# An antibody Fv against ketohydroxyglutarate aldolase

The target was ketohydroxyglutarate aldolase from Leptolyngbyaceae: MANLKVLVSVRDDYQERLPEVAQKLQTAGMQVDQWLVEIGVITGAIAAESISALSQIEGVADIELAEEYQLAPPESDLQ

The starting Fv, with heavy (HC) and light (LC) chains each numbered sequentially, was: VH: EVQLLESGGGLVQPGGSLRLSCAASGFPISKNFTNWVRQAPGKGLEWVSSIMNGNANTYYADSLKGRFTISRDNSKNTLYLQMNSLRAEDTAVYYCARNEDFYLDIWGQGTLVTVSS VL: QSVLTQPPSASGTPGQRVTISCTGTSSYRILRRMASWYQQLPGTAPKLLIYGSDRRASGVPNRFSGSKSGTSASLAISGLRSEDFADYYCGTIHEKKFSMVFGGGTRLEIK

Every structure and outcome here was computed, with no affinity measurements behind them.

## Around target P19 and E20

We begin with LC M34Y, and here the modelled interface improved. The methionine in CDR-L1 had rested against target P19 and E20. Tyrosine kept that packing and added a hydrogen bond to E20, plausibly because it combines a flat ring with a hydroxyl that can donate to a carboxylate. Nearby, LC R33 moved its salt bridge from target E20 to E16, while the HC N53 backbone gained a hydrogen bond to target Q26. This design became the baseline.

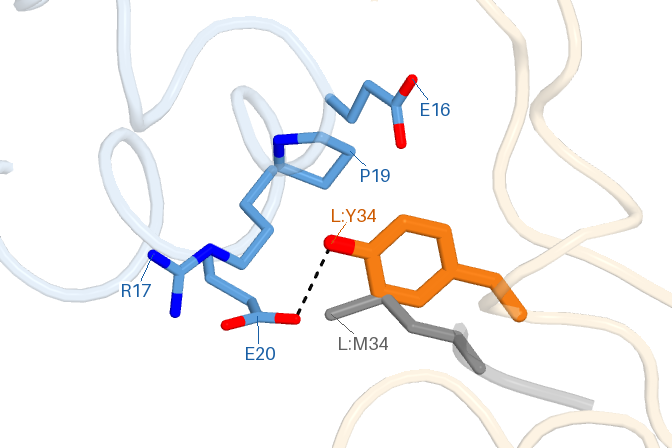
LC M34Y beside target E16, R17, P19 and E20, with the old side chain gray, the new one orange and target residues blue. Here and below, any dashes link polar atoms that lie close in one sampled model; the text counts only contacts that most of the models share.

With HC F102S, predicted affinity fell sharply. This CDR-H3 phenylalanine had lain across target P19, E20 and Q23, and with serine there the complex could not be modelled with confidence. A small polar side chain presumably left too much of that helix uncovered.

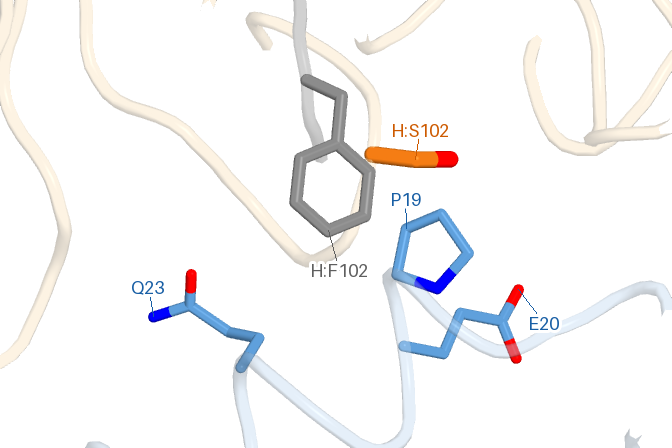
HC F102S with target P19, E20 and Q23.

Next came HC F102V, which was strongly disfavored by the calculation. Again no reliable binding geometry emerged. Valine is hydrophobic but short and branched, so the patch seemed to need the reach or flat face of the ring as well.

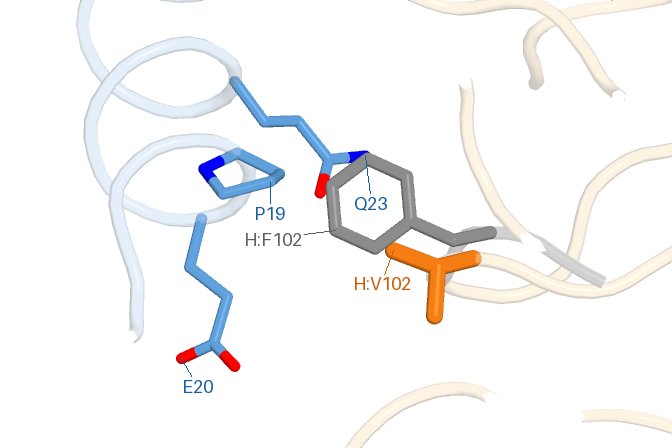
HC F102V laid onto the baseline pose, near target P19, E20 and Q23.

For LC Y34R, the predicted effect was strongly negative. Arginine still touched target P19 and E20, replaced tyrosine's hydrogen bond to E20 with a salt bridge, and bonded to the E16 backbone, though LC R33 lost its packing against target R17. Those contacts hardly explain so large a drop. Perhaps another positive charge beside LC R33 and target R17 was costly.

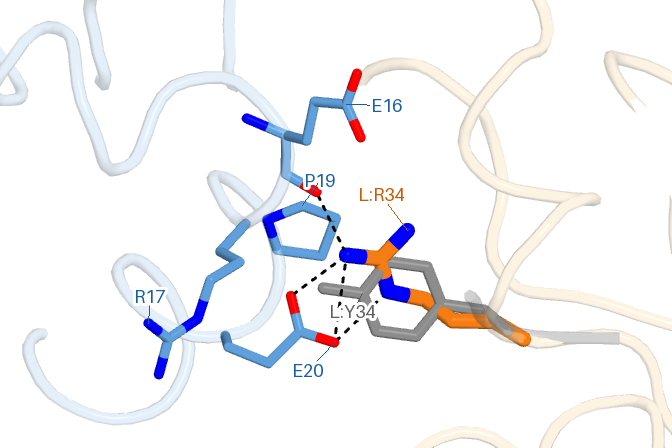
LC Y34R with target E16, R17, P19 and E20.

## Across the helix, from target E16 to Q31

When HC F33K, HC N57G and HC F102Y came together, the modelled interface deteriorated badly. The original side chains had met target Q23 and Q26, Q31, and the P19 patch, respectively. No trustworthy pose remained, and we cannot apportion the blame among the mutations.

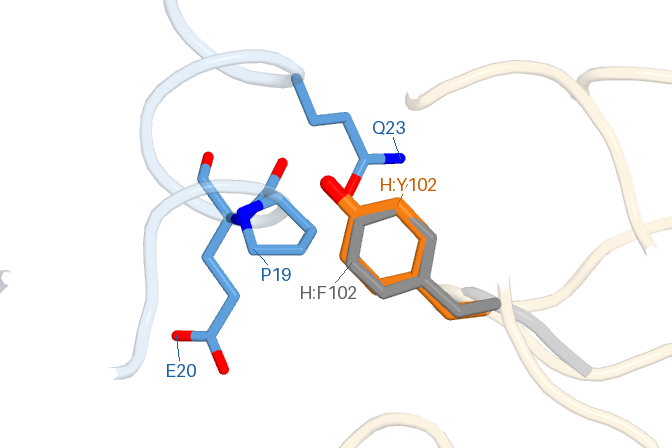
HC F102Y laid onto the baseline pose, near target P19, E20 and Q23.

The combination of HC N53R, HC N55K and LC Y34F made the modelled interaction much weaker. Both asparagines had hydrogen-bonded to target Q26, HC N53 through its backbone. Now the Fv sat differently: HC R53 formed a salt bridge with target D12, HC K55 found no lasting partner, and LC F34 lay against target I39 and V41. Losing polar anchors on both chains may have released the original pose.

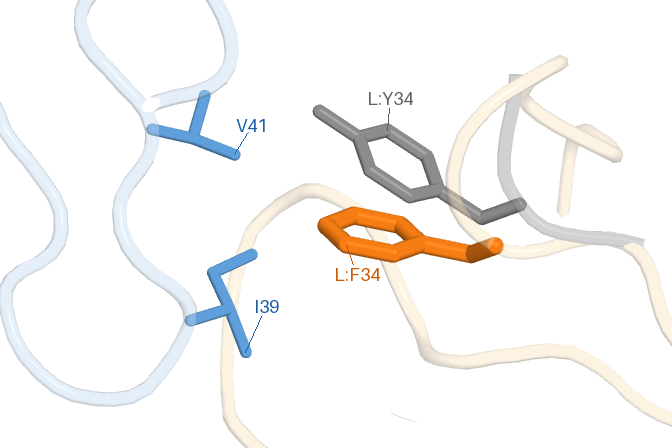
LC Y34F with target I39 and V41, the old binder laid onto the new pose.

A design carrying HC F102Y, LC R33K and LC K97Y was heavily disfavored by the calculation. LC R33 had leaned on target E16 and R17 and formed a salt bridge with E16, whereas LC K97 only grazed target D33 through W35. Lysine retains arginine's charge without its broad guanidinium group, but with the pose uncertain and the HC F102 ring also altered, the cause stayed open.

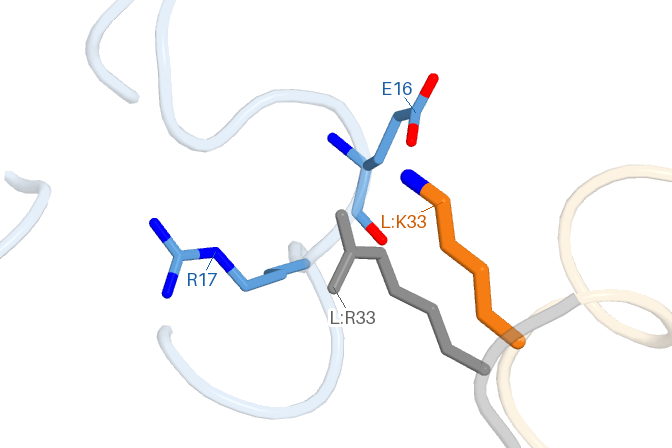
LC R33K laid onto the baseline pose, near target E16 and R17.

With HC N57D, HC F102Y and LC R32K, predicted affinity dropped steeply. This time we had contacts to inspect. HC D57 stayed against target Q31 and gained a hydrogen bond to Q26. HC Y102 bonded to target Q23 and the P19 backbone but no longer packed against E20. LC K32 lost the salt bridge that arginine had made with target E16. In addition, HC F33 and HC N55 let go of target Q26, and LC R33 lost its packing against E16. The new hydrogen bonds apparently did not repay those losses.

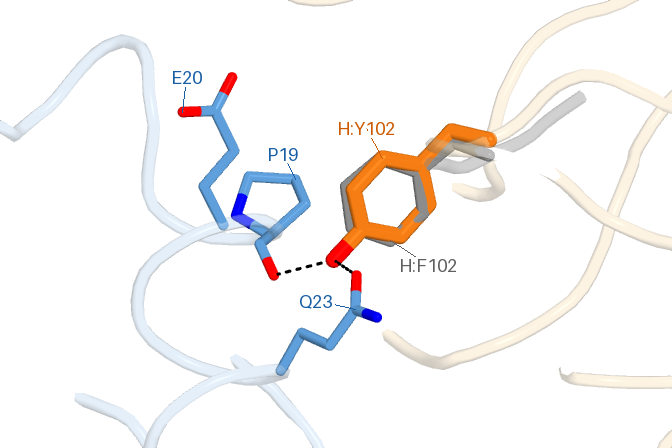
HC F102Y with target P19, E20 and Q23.

## The light-chain loops, target W35 and the helix

LC Y28R had a large negative predicted effect. The tyrosine had made no persistent target contact, yet its replacement left the placement of the Fv uncertain. Contacts offer no explanation here, although the ring may have helped shape CDR-L1.

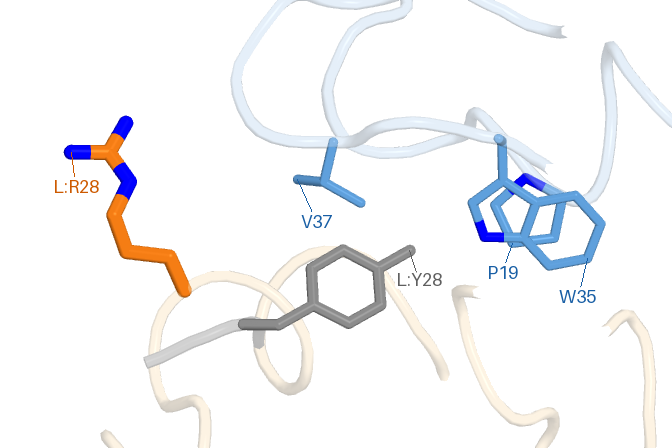
LC Y28R laid onto the baseline pose, with target P19, W35 and V37.

With LC R29G, LC R32E and LC E95P, the modelled interaction got stronger. LC position 29 had no stable target contact before or after. LC E32 gave up arginine's salt bridge with target E16, and the HC N53 backbone lost its bond to target Q26. LC P95 kept the backbone hydrogen bond to target W35, which proline can accept through its carbonyl. The contacts do not account for the gain. Proline may have stiffened CDR-L3, or less positive charge may have suited CDR-L1, but no mutation was tested alone. All three were carried into the new baseline.

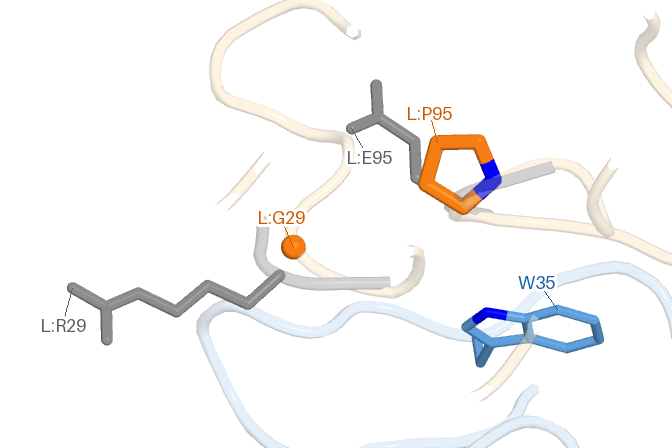
LC E95P and LC R29G, shown with target W35.

Then came LC R33E, LC K97I and LC F98H, and the modelled interface deteriorated severely, with no dependable pose. LC K97 had been marginal, but LC R33 had paired with target E16, and LC F98 had nestled among target A22, Q23, Q26, V32 and W35. Placing an acid beside E16 and a smaller, more polar ring in that hollow could each have hurt.

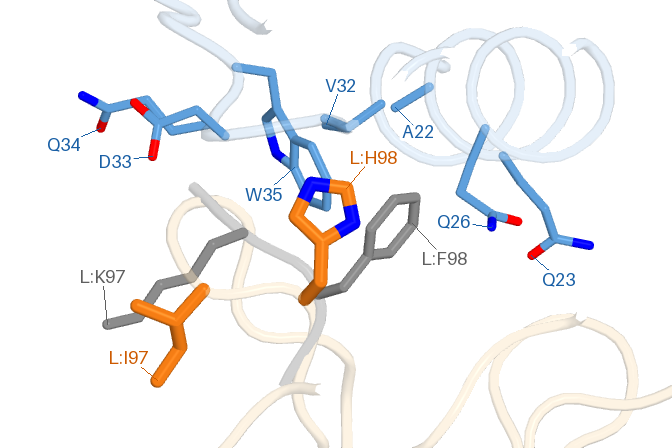
LC F98H and LC K97I laid onto the baseline pose, near target A22, Q23, Q26 and V32 through W35.

HC N55D, HC F102V and LC R33G together sent predicted affinity far down, and the binding mode was unresolved. HC N55 had bonded to both the backbone and side chain of target Q26, and aspartate lacks its amide donor. Glycine removed the LC side chain facing target E16. The valine had already been damaging alone, so we learn little about the other two.

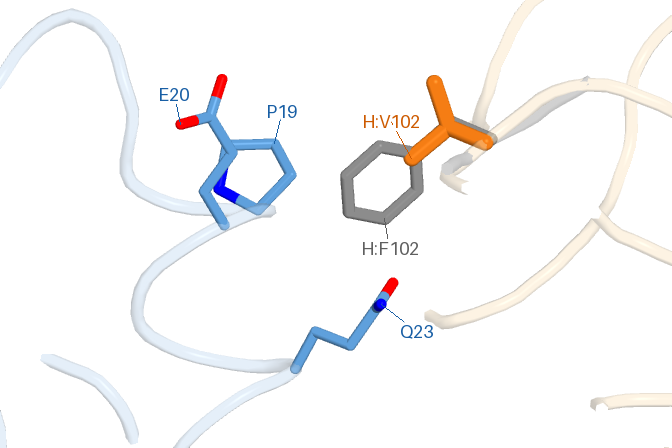
HC F102V laid onto the baseline pose, beside target P19, E20 and Q23.

On its own, HC F102N was strongly disfavored by the calculation. A small amide replaced the ring over target P19, E20 and Q23, and no convincing complex resulted. As with serine and valine, lost packing surface was the likely reason.

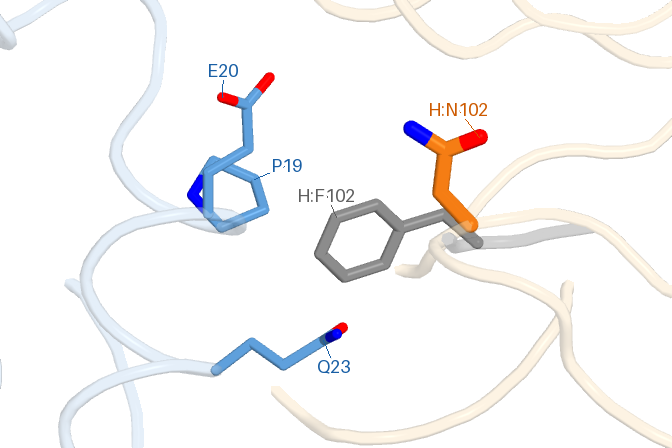
HC F102N laid onto the baseline pose, near target P19, E20 and Q23.

For LC K97Y alone, the modelled interaction got weaker. Lysine had just brushed target D33 and W35, while tyrosine settled against Q34. LC Y28 also gained packing against target E16 and hydrogen bonds to the Q15 and L18 backbones. These additions do not explain the decline, though losing a positive charge near target D33 might have contributed.

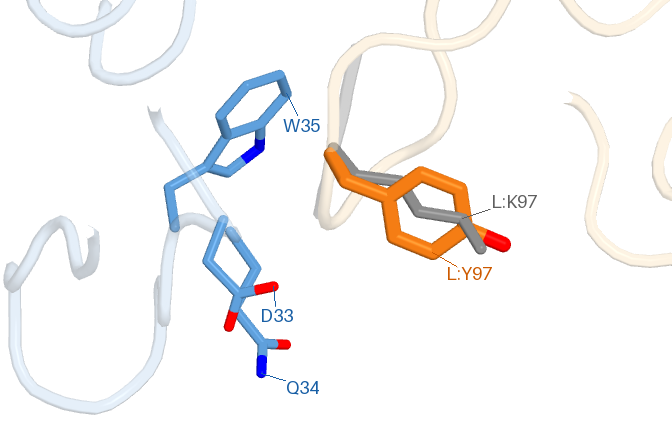
LC K97Y with target D33, Q34 and W35.

The predicted effect of HC N53Q, HC F102L and LC I93W was deeply negative, and the pose became unreliable. HC N53 had only skimmed target Q26 and T27, whereas LC I93 had fitted against target P19 and W35. Tryptophan might have crowded that space, and leucine lacked the HC F102 ring, but neither effect was isolated.

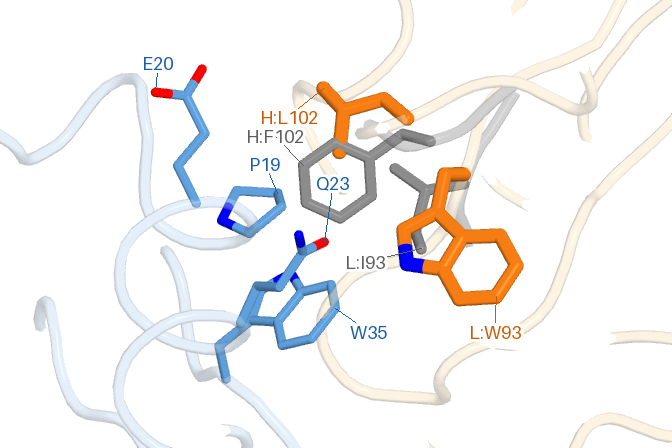
HC F102L and LC I93W laid onto the baseline pose, near target P19, E20, Q23 and W35.

## The heavy-chain loops at target Q26 and V32

With HC F33Y, HC N55Y and LC H94M, predicted affinity fell a long way. HC Y33 stayed against target Q23 and traded packing for a hydrogen bond at Q26. HC Y55 gave up asparagine's bonds to Q26 and lay along target T27, A28 and G29, while HC N57 gained contact with Q26. LC position 94 remained at the fringe of target W35. Losing the asparagine's bonds is a plausible, unconfirmed cause.

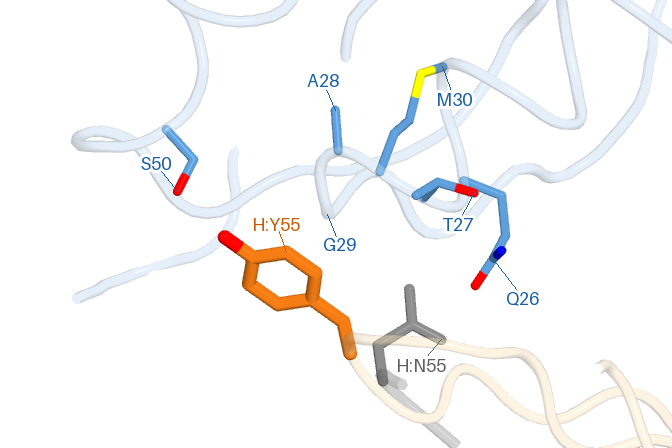
HC N55Y with target Q26 through M30 and S50.

HC F33T left predicted affinity essentially unchanged. Threonine lost the ring's contacts with target Q23 and Q26, while the HC N53 backbone regained its hydrogen bond to Q26, perhaps compensating. This ring therefore seemed dispensable, but the baseline kept it.

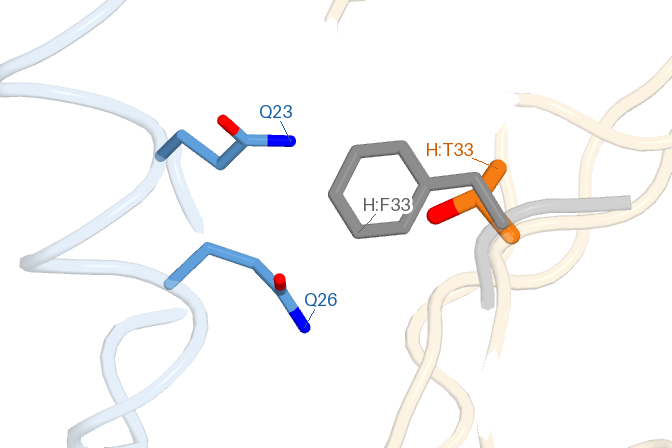
HC F33T with target Q23 and Q26.

With HC Y59K, the modelled interface deteriorated. Lysine preserved the hydrogen bond to the target V32 backbone, but CDR-H2 rearranged its other bonds. HC N55 lost its hold on target Q26, HC N53 and HC N57 bonded to that residue instead, and the HC A56 backbone reached target Q31. The rigid tyrosine may have supported a better loop arrangement.

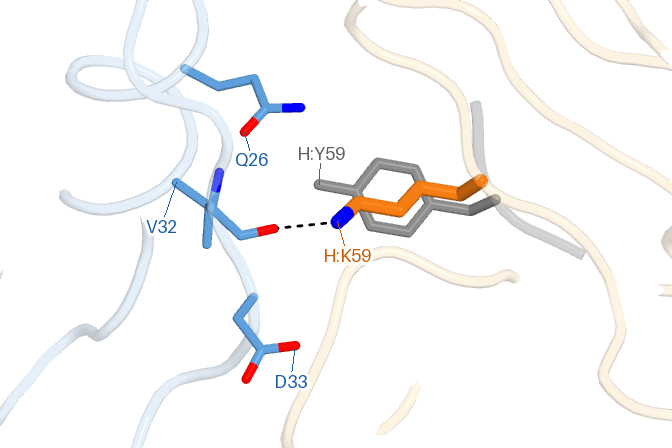
HC Y59K with target Q26, V32 and D33.

## What this target wants

The best design combined LC M34Y, R29G, R32E and E95P with the original heavy chain. It had a confidently modelled interface and was strongly favored over the start by the calculation.

Its sequence was: VH: EVQLLESGGGLVQPGGSLRLSCAASGFPISKNFTNWVRQAPGKGLEWVSSIMNGNANTYYADSLKGRFTISRDNSKNTLYLQMNSLRAEDTAVYYCARNEDFYLDIWGQGTLVTVSS VL: QSVLTQPPSASGTPGQRVTISCTGTSSYGILERYASWYQQLPGTAPKLLIYGSDRRASGVPNRFSGSKSGTSASLAISGLRSEDFADYYCGTIHPKKFSMVFGGGTRLEIK

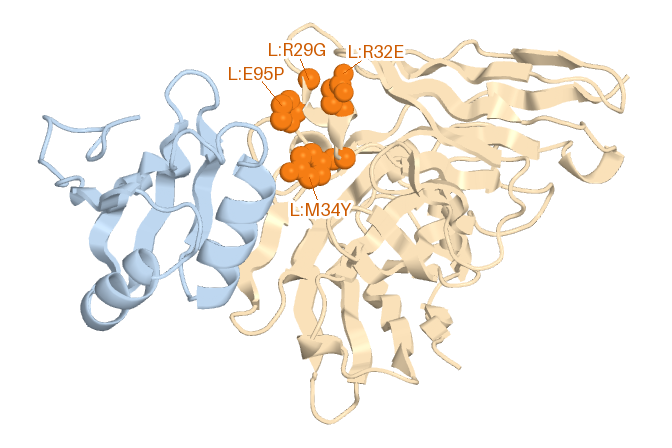
The whole final complex, with the target pale blue, the binder pale orange and side chains that differ from the start as orange spheres.

The predictions favored aromatic cover for the target helix. HC 102 wanted phenylalanine over target P19, E20 and Q23, since every replacement, alone or in combination, came with a large loss. LC 34 did best with tyrosine, which packed against target P19 and hydrogen-bonded to E20.

Around target Q26 and V32, they favored keeping the amide of HC N55 and the tyrosine at HC 59, with HC M52 and HC N57 packing against target Q26 and Q31, respectively. At target W35, the preferred design used backbone hydrogen bonds from LC P95 and LC K96, flanked by hydrophobic LC I93 and LC F98, while LC R33 paired with target E16. Support for HC N55 and for these light-chain side chains came from contacts and combined mutations, so it was less direct. HC F33 tolerated threonine.

The predictions argued against small side chains at HC 102, arginine at LC 28 or LC 34, lysine at HC 59 and tyrosine at LC 97. Extra contacts or a new salt bridge alone did not guarantee a better modelled interface.